# Fitting a nanobody to a helix and its neighbouring strand

How do you grip a surface that is greasy in one place and charged right beside it? This site on an ABM domain-containing protein from Pseudomonadota offers a helix bearing both hydrophobic and acidic side chains, with polar strand and loop residues nearby. A binder has to cover the first kind without leaving the others short of partners.

The target sequence: MYVVTVEFVIKPSHLVAFLDAILENAESSLKEEPDCVHFDVCQSHEQPTHFFLYELYNSEMAFQEHLESKHYLEFIQTVGDWVESKEVKVWQRC

The starting nanobody: QVQLAESGGGLVQAGGSLRLSCAASGRGGTLYATGWFRQAPGKERDFVAGILAINDGRYYADSVKGRFTITRDNYKNTLYLQMDSLKPEDTAVYYCKGIYYDFETGRLYGVWGQGTLVTVSS

Predicted structure:
């Protein structure tokens, strides 16, 4: 499986709004993308501004379809100004 | 599942005050976050104010800072929004949202109320 991890650092004033947006994006990904197998959203207890996403896709093509989806594009448009940093890594599930 | 019911909306003059309530009922899990959103006619739903349970932090949109106060009564399971120095641009349907940890699935889920209309006349 194609694994994607994302780390966000979010401006403190927008934490609850970001949490709402990312949970809706995760739900839409699981419901609307047959090849999105898993989507966890995690928030750091020590640094609430820090989020970690763990995503599983059937293939790299499935991840590319996710990046082109309406719900992902709307999510990015919504949260763009709230993000201090974003780091995306890809992995092979063993 | 948790159900949310807003109340306290109405018509108020500019410069006035209003207090919104959101009562949570039903079974569903542990509160993780809760807040208020609003939707003006022809516009998208915008964040207003929220409480994050893990640090008890309170967060406000820039447009309402200093005018609105979010509070929660954990005993009554009720979220409040005190709105002072109201402006015509605060006119919107106000929605309560709760985000809960579901012990059966191990995941967070969101619940919306049905909304309460606030109209601020000039």
């Amino acid at each position: 499986m194609y694994v994607v991890t994302v780390e966000f650092v979010i401006k403190p004033s927008h934490l609850v709004a970001f949490l709402d947006a990312i949970l809706e994006n995760a739900e839409s990904s699981l419901k609307e993308e047959p090849d999105c197998v898993h989507f966890d959203v995690c928030q750091s207890h020590e640094q609430p501004t820090h989020f970690f996403l763990y995503e599983l896709y059937n293939s790299e093509m499935a991840f590319q379809e996710h990046l082109e989806s309406k719900h992902y594009l709307e999510f990015i448009q919504t949260v763009g100004d709230w993000v201090e940093s974003k780091e995306v890594k890809v992995w092979q599930r063993c | 599942q948790v159900q949310l019911a807003e109340s306290g909306g109405g018509l108020v003059q500019a410069g006035g005050s209003l207090r919104l309530s959101c009562a949570a009922s039903g079974r569903g899990g542990t509160l993780y976050a809760t807040g208020w959103f609003r939707q003006a006619p022809g516009k998208e739903r915008d964040f207003v104010a929220g409480i994050l349970a893990i640090n008890d932090g309170r967060y406000y949109a820039d447009s309402v800072k200093g005018r609105f106060t979010i509070t929660r009564d954990n005993y009554k399971n009720t979220l409040y929004l005190q709105m002072d120095s109201l402006k015509p641009e605060d006119t919107a349907v106000y929605y309560c949202k709760g985000i809960y940890y579901d012990f059966e699935t191990g995941r967070l889920y969101g619940v919306w109320g049905q909304g309460t209309l606030v109209t601020v006349s000039s």

All structures and binding outcomes here are computational estimates, and none has been measured. Residues are numbered sequentially along each chain, not by an antibody scheme.

In the starting model, the nanobody's CDR2 loop meets the beginning of the target helix. In CDR3, Lys97 pairs with the target's Asp20 and Glu24, and Arg107 with its Asp40. Every mutation is in the nanobody, and each mutant is built from and compared with the best design so far.

## Ala33→Arg, Gly50→Leu, Leu52→Ala

This mutant's affinity probably sinks far below that of the starting design. No reliable pose emerges. Ala33 in CDR1 and Gly50 in CDR2 sit near the target's Leu19 and Val16, respectively, so larger side chains may crowd the helix, while alanine shortens the reach of CDR2's position 52.

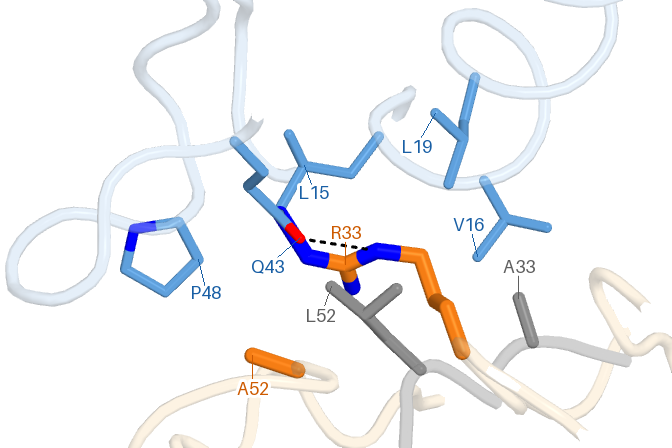
Ala33→Arg and Leu52→Ala near the target's Leu15, Val16 and Leu19, with old side chains gray, new ones orange and target residues blue. Here and below, any dashes link polar atoms that lie close in one sampled model; the discussion ignores those that don't recur across predictions.

## Ile51→Val, Leu52→Tyr, Leu108→Val

Here's what these mutations are predicted to do: they lower affinity sharply. The model finds no convincing way to dock. Ile51 and Leu52 only graze the target, but CDR3's Leu108 rests on the target's Leu23, which a shorter valine may struggle to reach.

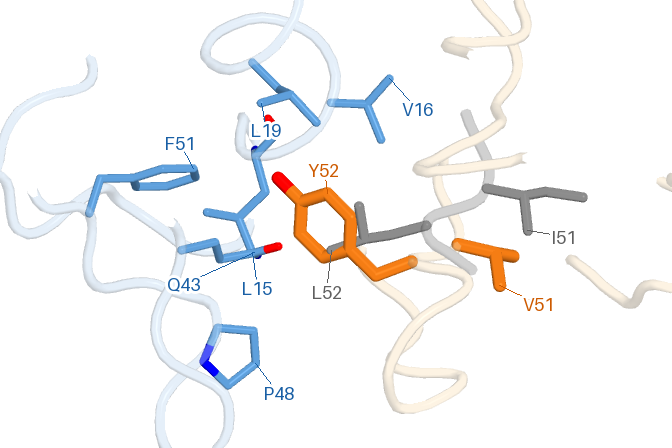
Leu52→Tyr and Ile51→Val with the target's Leu15, Val16, Leu19 and Gln43.

## Thr34→Gly, Leu52→Phe, Tyr59→Gln

This mutant gains predicted affinity and becomes the best design so far. Where leucine only brushed the helix, Phe52 packs against the target's Leu15 and Val16, plausibly because a broad nonpolar ring fills the space better.

Also in CDR2, Gln59 gives up tyrosine's contacts with the target's Pro12 and Leu15 but hydrogen-bonds to the backbone of its Val16. Backbone groups near the start of a helix often lack partners, which an amide can supply. Position 34 in CDR1 stays marginal, while neighbouring Ala33 settles onto that same valine. The three mutations share the credit.

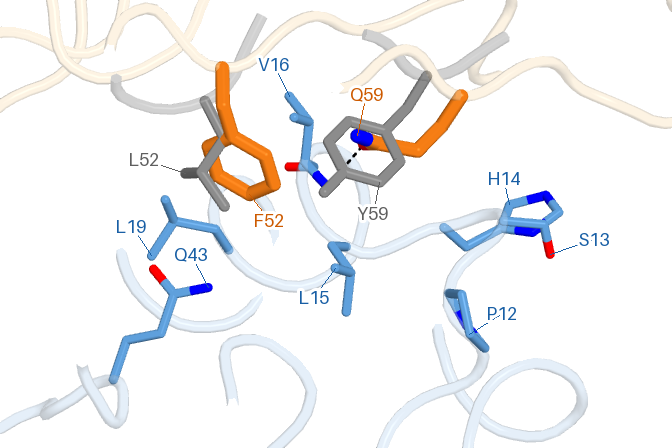
Tyr59→Gln and Leu52→Phe beside the target's Ser13, Leu15 and Val16.

## Gly34→Pro, Phe52→Leu, Gln59→Tyr

This trio is likely a major setback. Leu52 trades the target's Leu15 and Val16 for its Gln43, and Tyr59 packs broadly but loses the backbone hydrogen bond. Pro34 makes no lasting contact, and the nanobody's Arg107 loses its salt bridge.

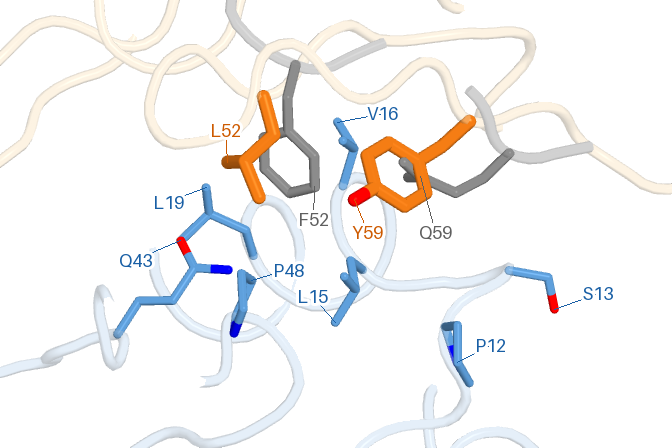
Gln59→Tyr and Phe52→Leu with the target's Pro12, Leu15, Val16 and Gln43.

## Tyr32→Phe, Phe52→Tyr, Ile99→Leu

Affinity probably falls far below the best design so far. With no dependable pose, we can only reason from the old contacts. Phenylalanine lacks the hydroxyl with which CDR1's Tyr32 can hydrogen-bond to the target's Gln43, and Tyr52 brings a hydroxyl to a hydrophobic patch. The effect of Leu99 in CDR3 cannot be separated out.

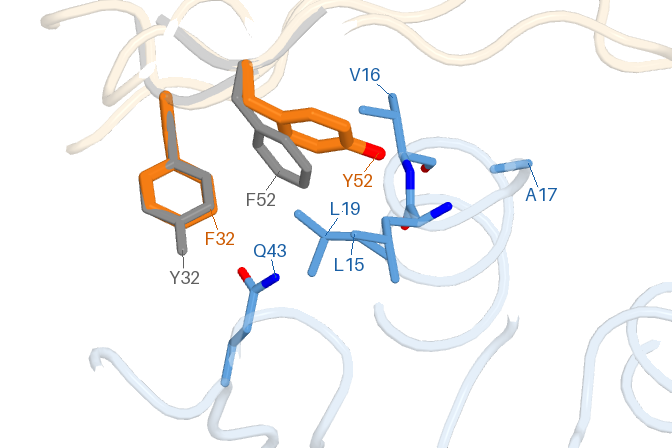
Phe52→Tyr and Tyr32→Phe, laid onto the earlier design's pose, near the target's Leu15, Val16 and Gln43.

## Ile54→Phe, Asn55→Asp, Ile99→Leu

Together, these mutations raise predicted affinity, and all three carry forward. Ile54 in CDR2 had no stable contact, whereas Phe54 lies against the target's Gln43, His45 and Pro48. Aromatic rings pack well with histidine and proline, making this a plausible source of the gain.

Asp55 merely skims the target's Pro48. Leu99 keeps isoleucine's hold on the target's Leu19 and Leu23 but leaves its Asp20. The nanobody's Tyr32 also picks up a hydrogen bond to the target's His45.

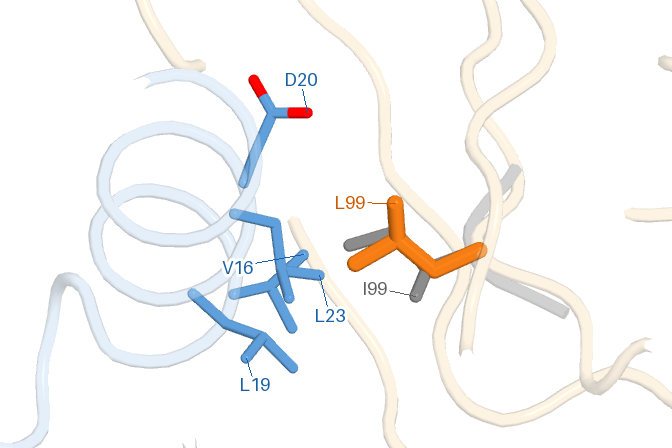
Ile99→Leu beside the target's Leu19, Asp20 and Leu23.

## Phe52→Leu, Gln59→Tyr, Leu99→Ile

This mutant loses a great deal of predicted affinity. Leu52 retains only Val16 of phenylalanine's three target partners, and Tyr59 forfeits the backbone hydrogen bond. Ile99 packs much as leucine did, pointing suspicion at CDR2. The nanobody's Tyr32 and Arg107 also lose their links to the target's His45 and Asp40, respectively.

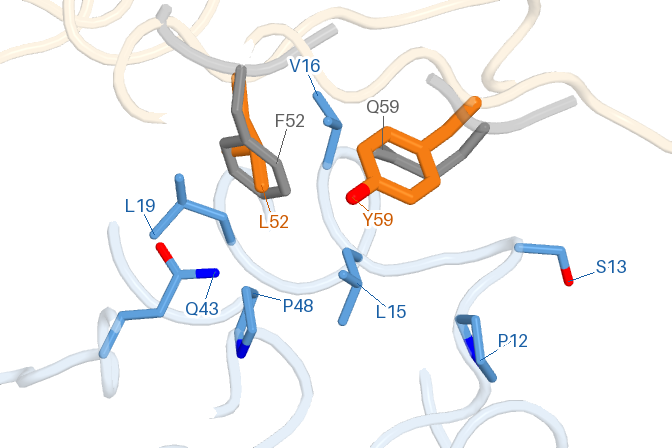
Gln59→Tyr and Phe52→Leu near the target's Leu15, Val16 and Gln43.

## Phe54→Met, Gln59→Tyr, Leu99→Ile

These mutations are likely a large step back. Flexible Met54 only grazes the target's His45, where the ring covered it and its neighbours. Tyr59 again lacks the backbone bond, while Ile99 keeps the same partners. Retaining the nanobody's Phe52 is not enough here.

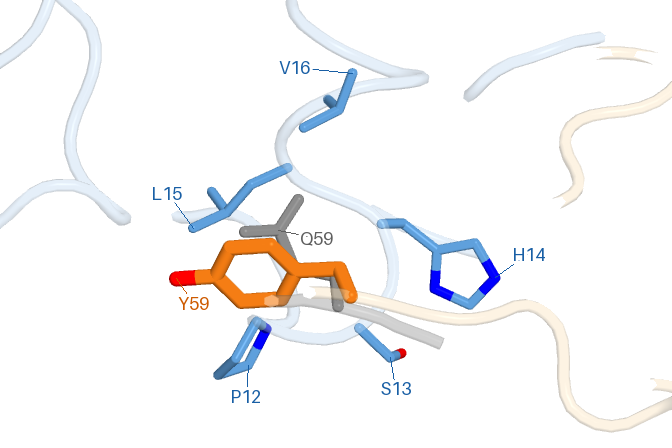
Gln59→Tyr beside the target's Pro12, Ser13, Leu15 and Val16.

## Phe52→Leu, Phe54→Arg, Gln59→Tyr

This mutant's affinity probably drops well below the best design so far. Arg54 hydrogen-bonds to the backbone of the target's Ser44 and His45, but Leu52 makes only glancing contact and Tyr59 loses the bond to the helix. New bonds on an exposed loop, where water competes, may be poor compensation.

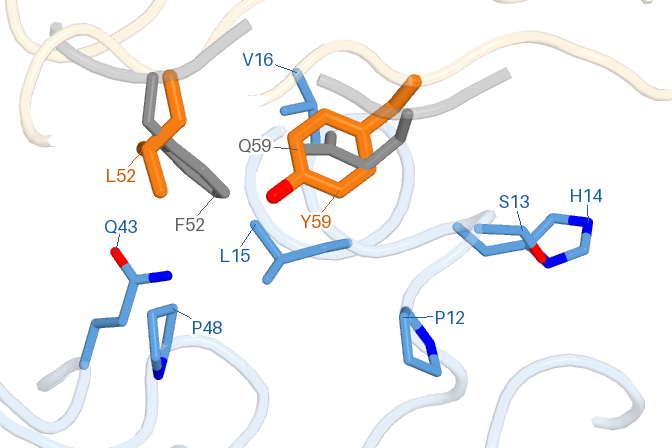
Gln59→Tyr and Phe52→Leu with the target's Ser13, Leu15, Val16 and Gln43.

## Thr30→Ser, Ala53→Val, Phe103→Tyr

In the model, these mutations raise affinity, giving a new best design so far. The positions lie in CDR1, CDR2 and CDR3, respectively, and none touches the target consistently before or after. Loop shape could be involved, but the contacts do not explain the gain.

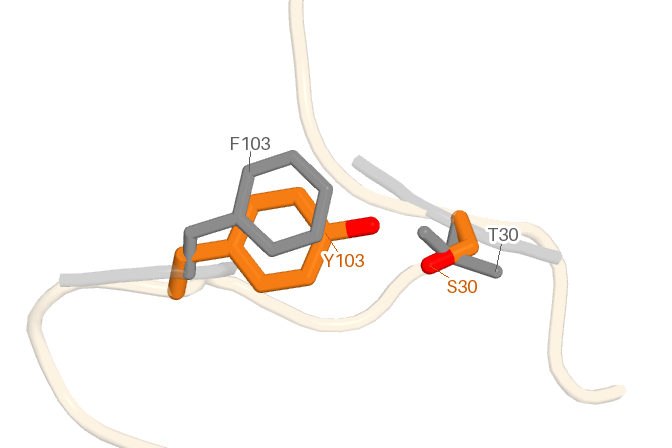
Thr30→Ser and Phe103→Tyr, with no target residue close enough to draw.

## Phe54→Arg, Asp55→Asn, Leu99→Ile

This mutant loses predicted affinity. Arg54 hydrogen-bonds to the target's His45 but abandons its Gln43 and Pro48, and the nanobody's Tyr32 loses its own bond to that histidine. Asn55 stays peripheral, and Ile99 adds contact with the target's Asp20. Again, arginine seems an incomplete substitute for the ring.

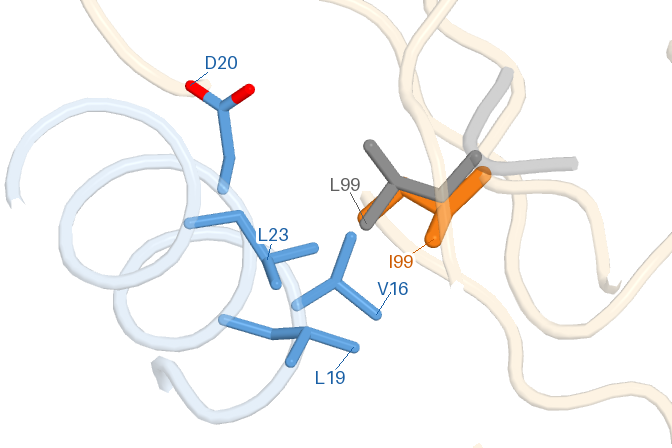
Leu99→Ile next to the target's Leu19, Asp20 and Leu23.

## Gly34→Met, Phe54→Met, Gln59→Tyr

This combination is likely a severe setback. No credible complex forms in the model. It removes the ring at 54 and the hydrogen-bonding amide at 59, and adds bulk where Gly34 lay near the target's Val16.

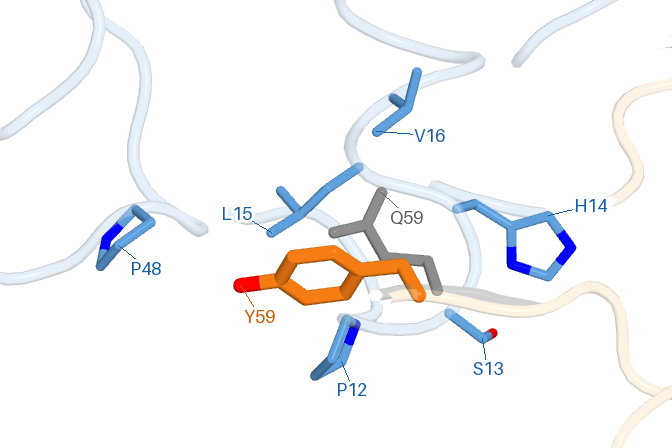
Gln59→Tyr near the target's Ser13, Leu15 and Val16.

## Phe52→Leu, Phe54→Met, Leu99→Ile

Affinity probably sinks below the best design so far. Leu52 loosens its hold on the helix, Met54 reaches the target's Gln43 and Pro48 but misses His45, and Ile99 adds contact with its Asp20. Even with both rings gone, the predicted loss is milder than in any mutant carrying Gln59→Tyr, which suggests that the glutamine matters.

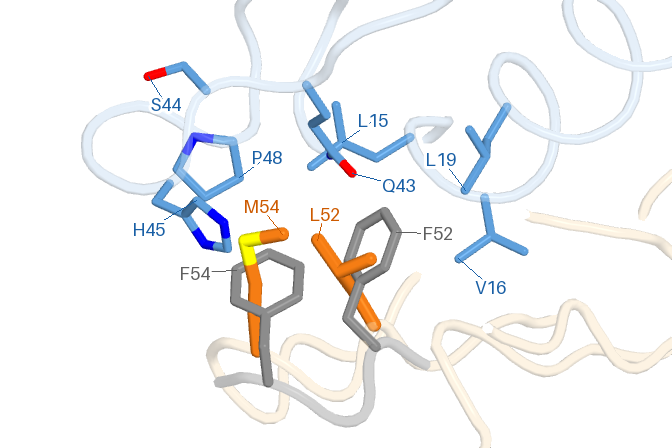
Phe54→Met and Phe52→Leu with the target's Val16, Gln43, His45 and Pro48.

## Ile51→Leu, Arg107→Lys, Leu108→Phe

These conservative-looking mutations cut predicted affinity steeply. The pose becomes uncertain. Arg107 engaged both the target's Asp40 and the backbone of its Phe39, a double job that lysine's single amino group may not manage. Phe108 could also crowd the target's Leu23, while position 51 had little contact to lose.

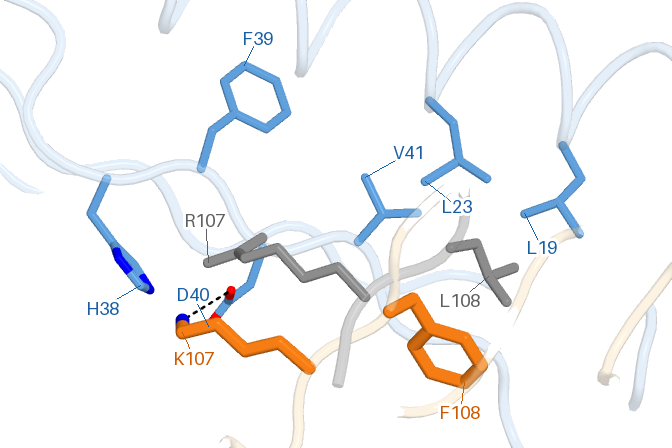
Arg107→Lys and Leu108→Phe near the target's Leu23, Phe39 and Asp40.

## Tyr32→Leu, Ala33→Trp, Phe52→Ser

This mutant is expected to lose much of its affinity. It has no trustworthy pose. Leu32 cannot replace tyrosine's hydrogen bonds, Trp33 is probably too big for alanine's spot against the target's Val16, and Ser52 offers little hydrophobic surface.

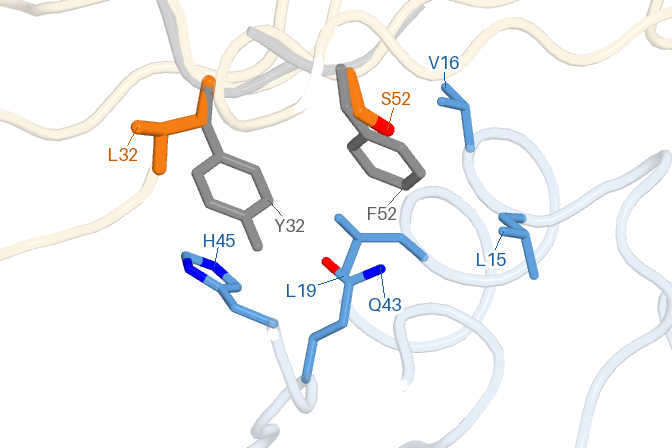
Tyr32→Leu and Phe52→Ser, laid onto the earlier design's pose, near the target's Val16, Leu19 and Gln43.

## Tyr32→Gly, Phe54→Met, Lys97→Tyr

This set is likely a heavy loss. Docking is again unresolved. Two contacting rings disappear, and neutral Tyr97 cannot reproduce lysine's salt bridges to the target's Asp20 and Glu24.

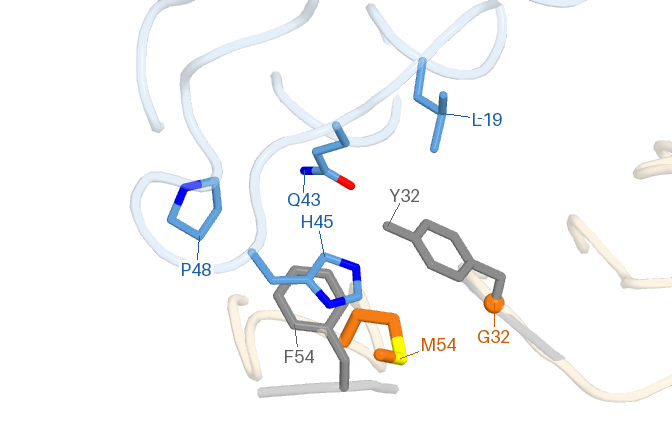
Phe54→Met and Tyr32→Gly, laid onto the earlier design's pose, near the target's Gln43, His45 and Pro48.

## Tyr32→Met, Ile51→Leu, Phe52→Leu

This mutant's affinity probably ends up far below the best design so far. The model settles on no clear pose. Met32 might still cover the target's Leu19 but is a poor partner for its Gln43 and His45. Leu52 gives up the ring against the helix, and Leu51's role is unclear.

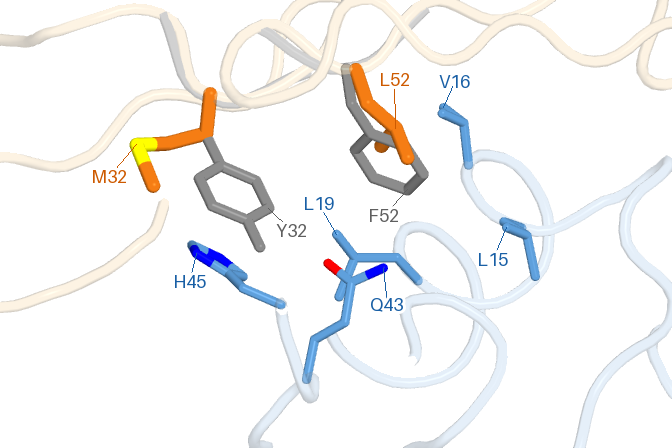
Phe52→Leu and Tyr32→Met, laid onto the earlier design's pose, near the target's Val16, Leu19 and Gln43.

## What this target wants

The best design overall is the Thr30→Ser, Ala53→Val, Phe103→Tyr mutant, which inherits Gly34, Phe52, Phe54, Asp55, Gln59 and Leu99. Its interface is modelled with confidence, and its predicted binding is far better than the starting nanobody's.

Its sequence: QVQLAESGGGLVQAGGSLRLSCAASGRGGSLYAGGWFRQAPGKERDFVAGIFVFDDGRQYADSVKGRFTITRDNYKNTLYLQMDSLKPEDTAVYYCKGLYYDYETGRLYGVWGQGTLVTVSS

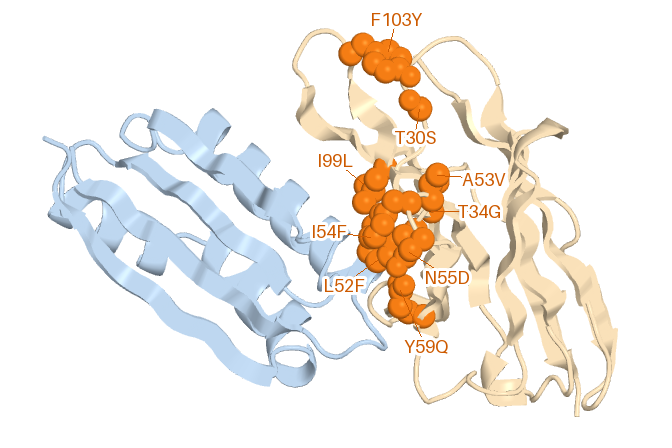
The final complex, with the target pale blue, the nanobody pale orange and side chains that differ from the start as orange spheres.

The predictions favor hydrophobic cover along the helix: the nanobody's Phe52 on the target's Leu15 and Val16, a small Ala33 beside that valine, and aliphatic residues at 99 and 108 against the target's Leu23. Framework residues Phe37 and Phe47 add packing, and Phe54 covers the target's Gln43, His45 and Pro48.

Around that packing, they favor specific polar partners. The nanobody's Gln59 bonds to the helix backbone, and its Tyr32 to the target's Gln43 and His45. Its Lys97 and Arg107 supply positive charge for the target's acids.

Because mutations came in threes, no single preference is proven. Still, the predictions argue against bulk at nanobody positions 33 and 34, tyrosine at 59, and replacing Tyr32, Phe52, Phe54, Lys97 or Arg107, even with close chemical relatives.